Side-chain replacements in a nanobody against a PepSY domain-containing protein

The surface covered by the binder consisted of one face of a helix and the neighboring strands and loops of a PepSY domain-containing protein from Alphaproteobacteria. It combined exposed aliphatic side chains with several acidic ones. All structures and outcomes reported here were computed, and although plausible, they have not been checked by experiment.

Target sequence, possibly a single domain of the protein: MSTAVFGLFSSFGGLVANAQTSDVEDVKNLLAAQVRDQGHTCDEPQSATKEENLSKPDEEVWDLECEDATYRVKLVPDMAAEIEKIE

Starting binder, a 118-residue nanobody (VHH): QVQLQESGGGLVQPGGSLRLSCIASGRTDSTRIMGWFRQVPGKERTFVSGIIWNSGSAYYVNSVKGRFTISRDRAKNTVYLQMNSLKPEDTAVYYCAAARFSGLKIYWGQGTQVTVSS

The two are predicted to dock like this:
Amino acid sequence: MSTAVFGLFSSFGGLVANAQTSDVEDVKNLLAAQVRDQGHTCDEPQSATKEENLSKPDEEVWDLECEDATYRVKLVPDMAAEIEKIE
Amino acid sequence: QVQLQESGGGLVQPGGSLRLSCIASGRTDSTRIMGWFRQVPGKERTFVSGIIWNSGSAYYVNSVKGRFTISRDRAKNTVYLQMNSLKPEDTAVYYCAAARFSGLKIYWGQGTQVTVSS
């Protein structure tokens, strides 16, 4: 980290932010793949938001925003997701 | 728990090809999707490609469509990423990922460096 001045331009804060942000952004594209596999469109995934109020242990609910619609995805252990289009 | 081991990265000229492999071990029966992400230093990790384990359906980010092909070998618990027509913009650390949809857990490999440079 201290070997070169240009190395210090690579912000440590960027790497930390990438790790935290990556969890949400990583989820977005994987949810989109699952939604498409189950027969929905989801043209361009924009964001994914966990709905804490609707989620239970082992049955998390996520809202996946795609360009065409928003999909509510209920993740059930070892089963196909329950998907509702709510656009 | 799922453990992932990537291989196949390296240095290649623009227009060249590489094939990445990712071997999965441990409990994989809850895994629904495997895929590849990539990260350039100082930027967020971004999705490249994913494959639904059971159906074999493949998905790609637009920037790699027609150039990259994801596939899997269920007998070997392995996913592959064939990367053709490589561009300098494809330079990144490539991470194998496996998603378990009970509690939405993503398992990550160590990463393998791909460098596209003349």

Residues were numbered sequentially along each chain, not by an antibody scheme. All replacements were made in the binder, mostly in or beside its three antigen-binding loops (CDR1 to CDR3). Each mutant was built on and compared with the best design so far, called the template. The first template was the starting binder, which could not be placed on the target with confidence.

1. Tyr59Ala, in CDR2, was predicted to diminish binding. The replacement reduced a large aromatic side chain to a methyl group. Neither the template nor the mutant had a reliable position on the target, so no particular contact could be blamed, and Tyr59 was retained.

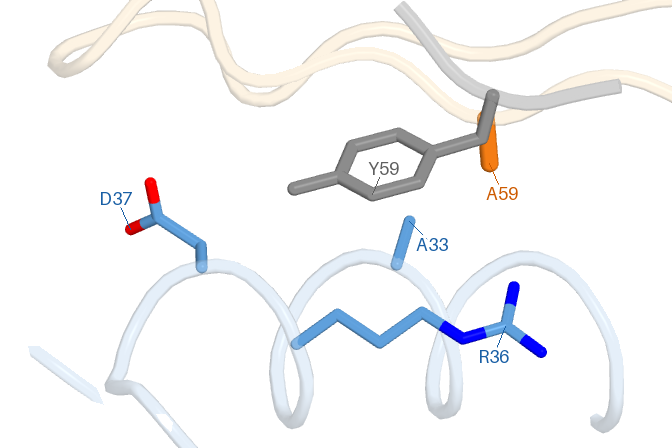
Tyr59Ala near target Ala33, Arg36 and Asp37, with the old side chain in gray, the new one in orange and target residues in blue. The close-ups each come from a single predicted structure, whose polar contacts are dashed; the description keeps to bonds found in a majority of the models.

2. With Tyr59Ile, predicted affinity was lower than that of the template. The binding mode remained uncertain. Since isoleucine is hydrophobic and still fell short, the tyrosine may have been useful for its flat ring, its hydroxyl or its reach, all of which alanine also lacks.

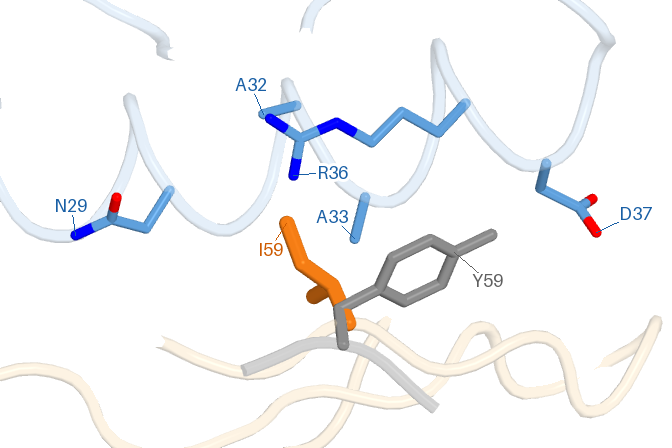
Tyr59Ile with target Asn29, Ala32, Ala33, Arg36 and Asp37.

3. Ile106Ser, in CDR3, was predicted to destabilize the complex. A branched hydrocarbon gave way to a small polar side chain, which offers less surface for hydrophobic packing. Neither design docked convincingly, so the contacts offered no explanation.

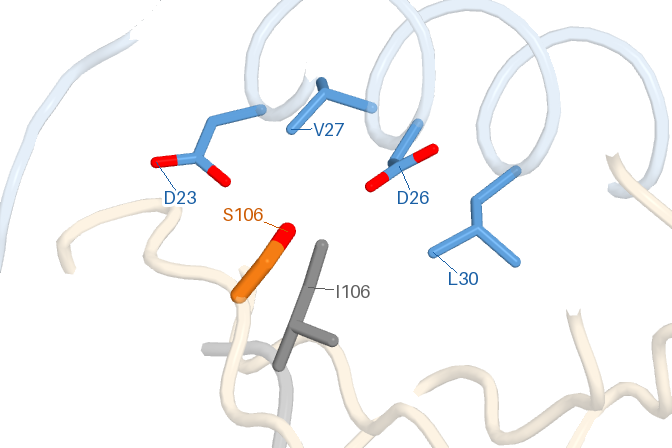
Ile106Ser beside target Asp23, Asp26, Val27 and Leu30.

4. The CDR1 replacement Ile33Gly gave a lower predicted affinity. Glycine removes the side chain and frees the backbone, and either effect could have been costly. The mutant's placement was too doubtful to distinguish between them.

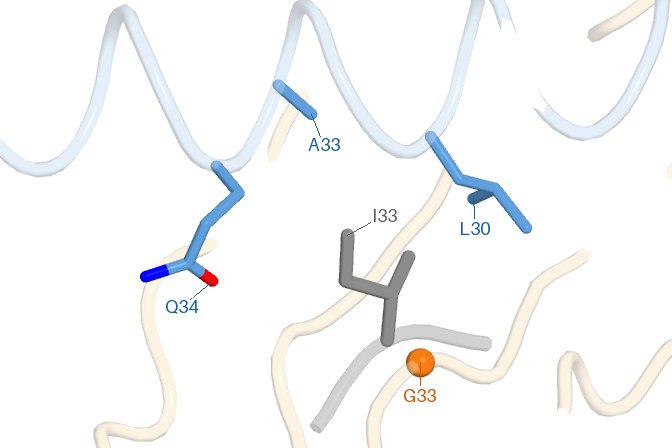
Ile33Gly with target Leu30, Ala33 and Gln34.

5. Ile106Val was predicted to diminish binding. Valine keeps the branching and hydrophobicity of isoleucine but is one carbon smaller. Together with the serine result, this suggested that position 106 needed the full reach of isoleucine, although no trustworthy complex was available to show it.

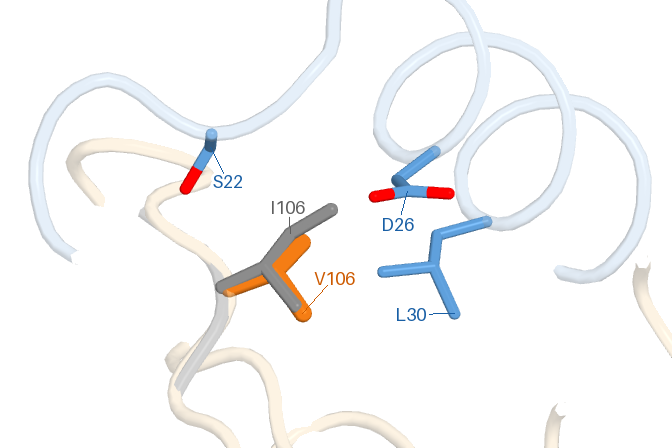
Ile106Val near target Ser22, Asp26 and Leu30, with the old binder laid onto the new pose.

6. Phe101Val, in CDR3, was predicted to destabilize the complex. The loss of a broad aromatic surface was a plausible cause, but the mutant's orientation on the target was again unresolved. The starting binder remained the template.

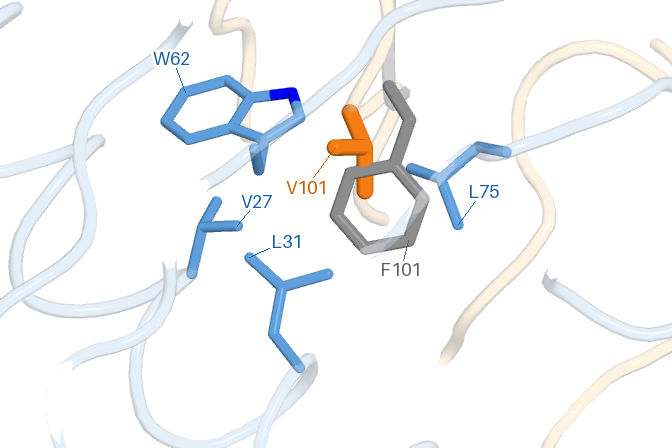
Phe101Val near target Val27, Leu31, Trp62 and Leu75, with the old binder laid onto the new pose.

7. Ser102Ala, in CDR3, was predicted to stabilize the complex. Whereas the template had no dependable binding mode, the mutant adopted one in which Ala102 rested against Pro77 in a target loop. A methyl group probably suited the nonpolar proline ring better than a hydroxyl, which is costly to bury without a partner. This mutant became the template.

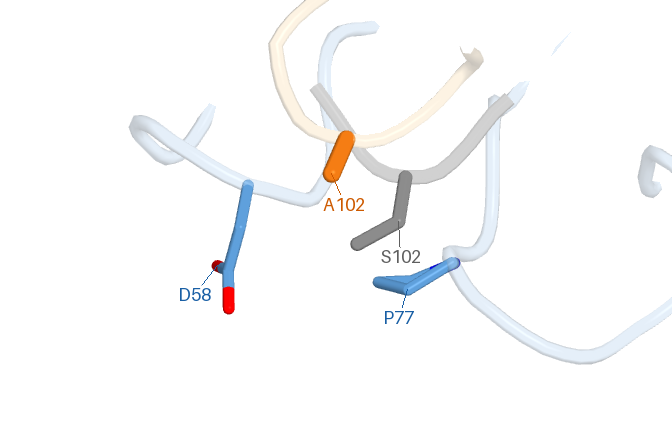
Ser102Ala beside target Asp58 and Pro77.

8. Predicted affinity was far lower for Ile52Asn, in CDR2. In the template, Ile52 lay against Ala33 and Asp37 of the target helix, whereas the mutant could no longer be positioned reliably. A polar amide was presumably a poor substitute for hydrocarbon next to the alanine methyl group, and Ile52 was kept.

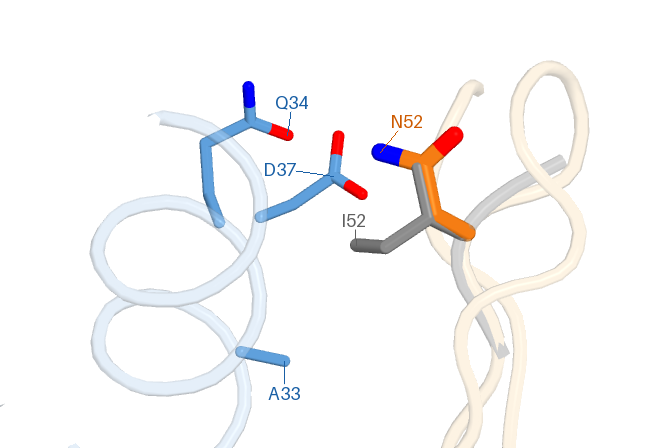
Ile52Asn near target Ala33, Gln34 and Asp37, with the mutant laid onto the earlier design's pose.

9. Phe101Trp was predicted to boost binding. Phe101 had touched target Gln34 and Leu75. Trp101 kept both contacts, reached target Leu30 and Leu31, and formed a hydrogen bond with Gln34. The larger indole appeared to fill more of the leucine-rich patch between helix and strand, and it carries an NH donor that phenylalanine lacks. The replacement was carried forward.

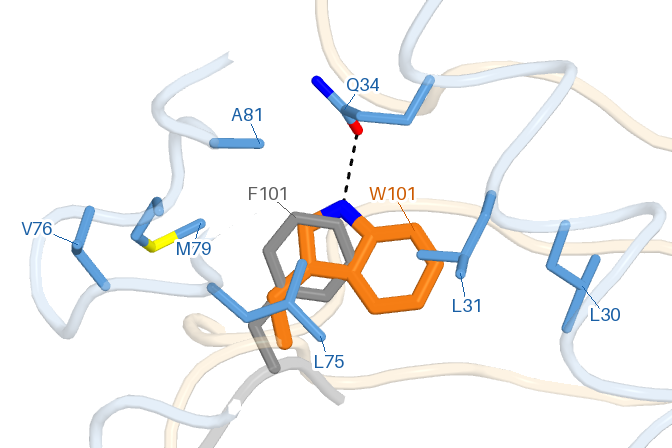
Phe101Trp among target Leu30, Leu31, Gln34, Leu75, Val76, Met79 and Ala81.

10. Ile52Phe was predicted to destabilize the complex severely. The packing of Ile52 on target Ala33 and Asp37 gave way to an ill-defined binding mode. Hydrophobicity alone thus seemed insufficient here, and the rigid ring may have been too large for the space against the helix. The template was unchanged.

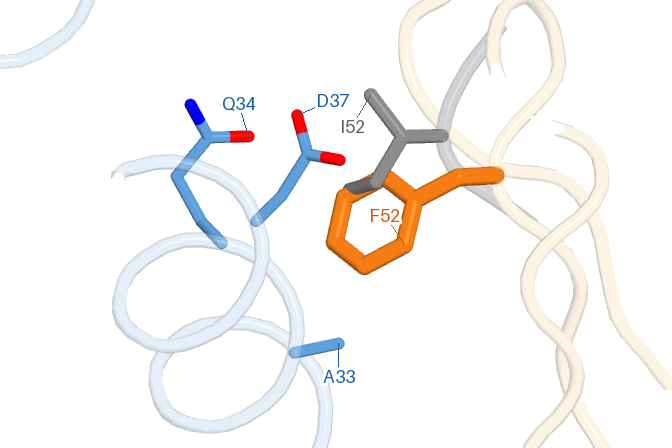
Ile52Phe with target Ala33, Gln34 and Asp37.

11. For Ser57Arg, in CDR2, predicted affinity was much lower. Ser57 had formed a hydrogen bond with target Asp37, while Arg57 merely leaned on that residue and made no salt bridge despite its opposite charge. A hydrogen bond from binder Asn62 to target Glu44 was also lost. The short hydroxyl probably met the carboxylate at a distance that arginine could not match, and Ser57 was retained.

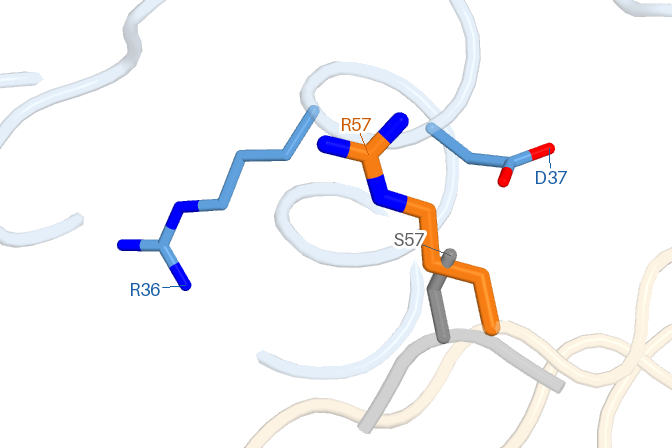
Ser57Arg beside target Arg36 and Asp37.

12. Ser57His/Trp101Tyr was predicted to diminish binding greatly. The mutant had no credible placement, and it lacked both the serine that bonded to target Asp37 and the indole that covered target Leu30, Leu31, Gln34 and Leu75. Histidine may have been too bulky, or tyrosine too small and polar at its tip. Their effects could not be separated, and neither was kept.

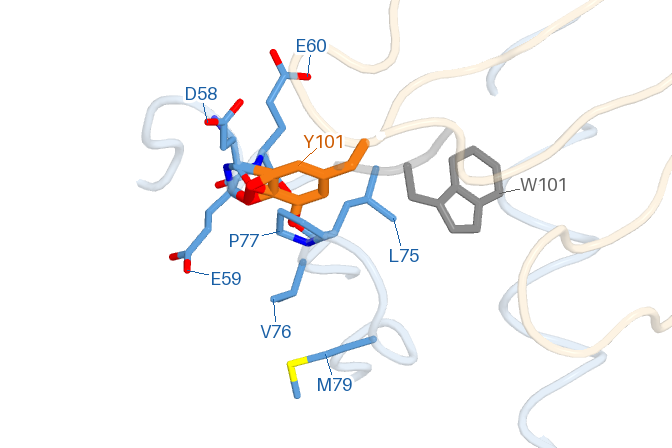
The Trp101Tyr replacement with target Asp58, Glu59, Glu60, Leu75, Val76, Pro77 and Met79.

13. A much lower affinity was predicted for Asp29Tyr/Ala102Trp. In the template, Asp29 of CDR1 had no persistent contact with the target, while Ala102 sat against target Pro77. The mutant did not settle into a defined complex. Crowding of the target loop by tryptophan was a reasonable explanation, but an effect of Tyr29 could not be excluded. Both were discarded.

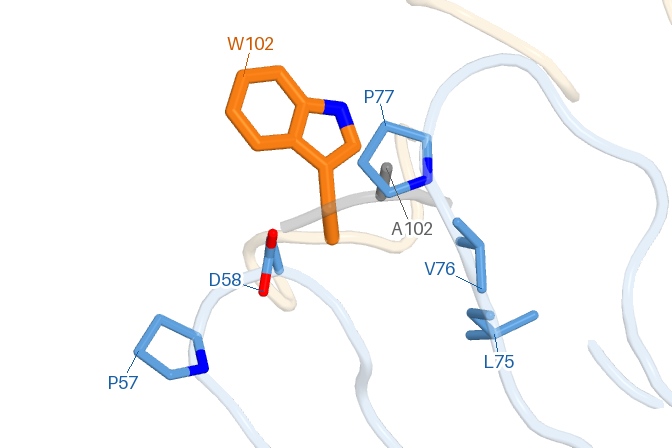
The Ala102Trp replacement near target Pro57, Asp58, Leu75, Val76 and Pro77.

14. Ile52Val/Gly103Pro was predicted to stabilize the complex. Val52 kept the contact with target Asp37 but lost that with Ala33. In CDR3, Pro103 only grazed target Pro57 and Asp58, as glycine had, while the adjacent Ala102 gained a contact with target Val76. Proline may have stiffened the loop in a useful shape while valine preserved a compact aliphatic group at position 52. Neither was tested alone, and both entered the template.

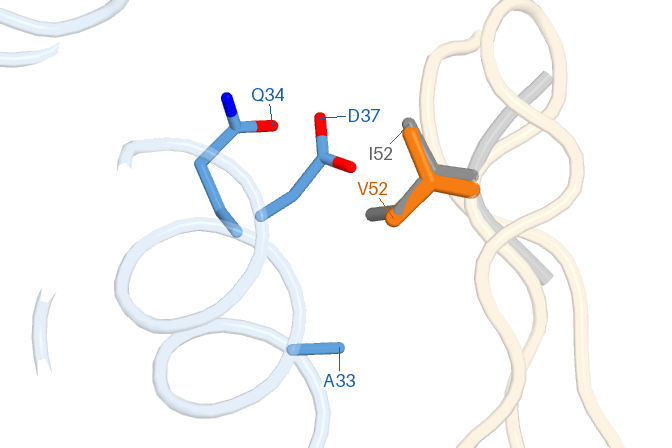
The Ile52Val replacement with target Ala33, Gln34 and Asp37.

15. With Asp29Ser/Ile33Val, both in CDR1, predicted affinity was higher. Ser29, like the aspartate, made no lasting contact. Val33 lay on target Leu30, whereas Ile33 had touched target Ala33 and Gln34. Binder Val52 regained target Ala33, and binder Arg32 lost a hydrogen bond to the backbone of target Asp78. Closer seating on the helix or the removal of a negative charge from the partner of an acidic target might have helped. The pair was carried forward without either being individually credited.

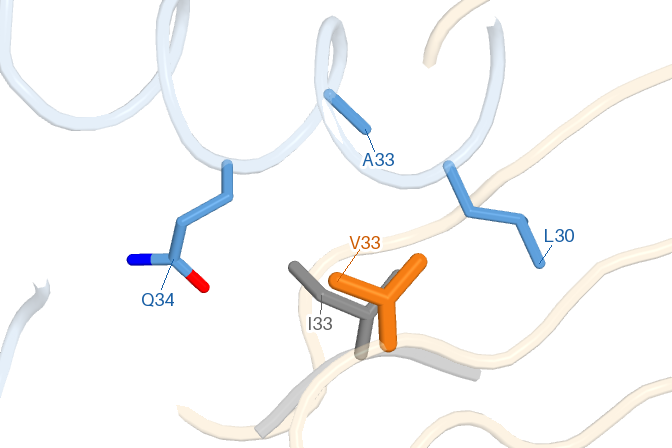
The Ile33Val replacement beside target Leu30, Ala33 and Gln34.

16. Val33Gln/Ile106Tyr was predicted to destabilize the complex markedly. Gln33 still touched target Leu30 and added hydrogen bonds to its backbone and to target Gln34. Tyr106 kept the contacts of Ile106 with target Asp26 and Leu30 but lost Val27. The binder shifted, so that its Arg32 bonded to the backbone of target Met79, its Tyr59 met target Asn29, and its Trp101 met target Ala81. Meanwhile binder Phe37, Val52 and Tyr59 parted from target Leu30, Ala33 and Arg36, respectively. One or both larger side chains probably disturbed the fit along the helix by more than the new bonds repaid, and the template was retained.

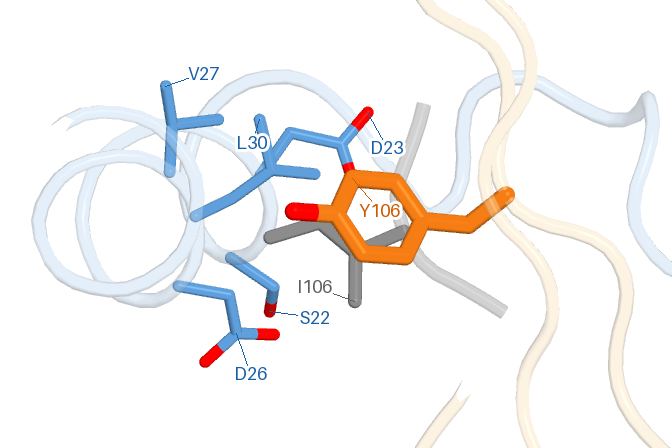
The Ile106Tyr replacement with target Ser22, Asp23, Asp26, Val27 and Leu30.

17. Arg32His/Val52Asp was predicted to diminish binding sharply. In the template, Arg32 formed a salt bridge with target Asp78, and Val52 lay on target Ala33 and Asp37. The mutant could not be docked with confidence. Histidine is shorter and mostly uncharged, and Asp52 would have brought one carboxylate close to another. Either change could have accounted for the result, and neither was adopted.

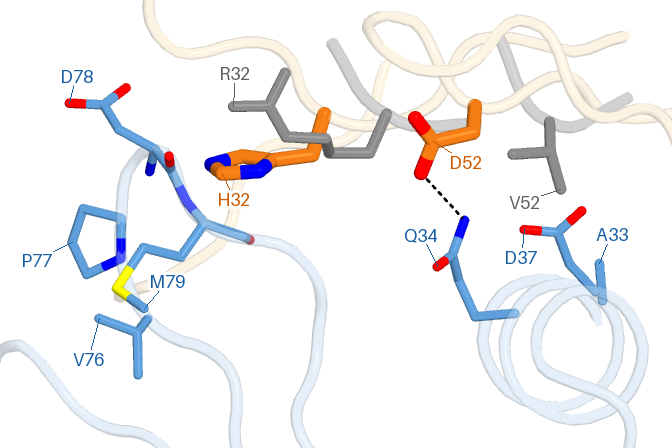
Arg32His/Val52Asp with target Ala33, Gln34, Asp37, Val76, Pro77, Asp78 and Met79.

The best design overall was mutant 15, which differed from the starting binder by Asp29Ser/Ile33Val/Ile52Val/Phe101Trp/Ser102Ala/Gly103Pro. Its predicted affinity was far higher than that of the start, and its interface was modelled with confidence.

Final sequence: QVQLQESGGGLVQPGGSLRLSCIASGRTSSTRVMGWFRQVPGKERTFVSGIVWNSGSAYYVNSVKGRFTISRDRAKNTVYLQMNSLKPEDTAVYYCAAARWAPLKIYWGQGTQVTVSS

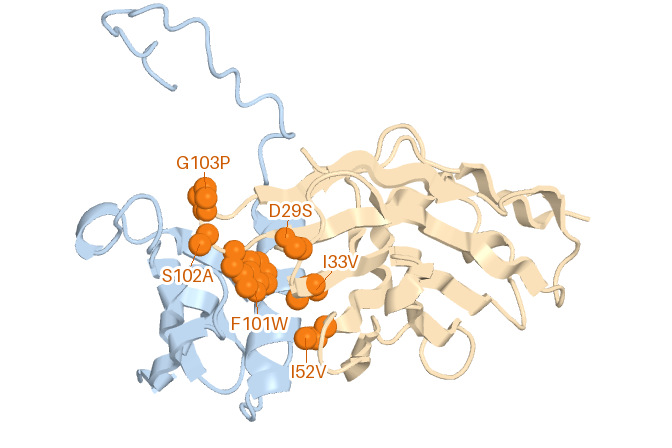
The whole final complex, with the target in pale blue, the binder in pale orange and the side chains that differ from the start as orange spheres.

The predictions favored a hydrophobic center supplied largely by CDR3. Binder position 101 was best served by tryptophan, which covered target Leu30, Leu31 and Leu75 and hydrogen-bonded to Gln34. Position 106 suited isoleucine against target Val27 and Leu30, and position 102 suited a small nonpolar residue against target Val76 and Pro77. Binder Leu104, which was never varied, extended this center to target Val27, Trp62 and Leu75. Along the helix, compact aliphatic residues were favored at binder positions 33 and 52, over target Leu30 and Ala33.

Around the center, the favored design paired polar groups with the target's acids. Binder Ser55 and Ser57 bonded to target Asp37, while binder Tyr59 bonded to its backbone and lay on target Ala33 and Arg36. Binder Arg32 formed a salt bridge with target Asp78. The unvaried framework also took part, with Arg45 and Asn62 pairing with target Asp26 and Glu44, and Phe37, Phe47 and Trp108 resting on the helix.

The predictions argued against shrinking binder positions 59, 101 or 106, against glycine at 33, against asparagine or an aromatic ring at 52, and against arginine at 57. Bulky residues at 102 and 106 and an acid at 52 were also suspect, although they were tested only in pairs. Overall, the models favored a close, largely nonpolar fit to the helix and adjoining strands, and extra hydrogen bonds or an opposite charge did not make up for disturbing it.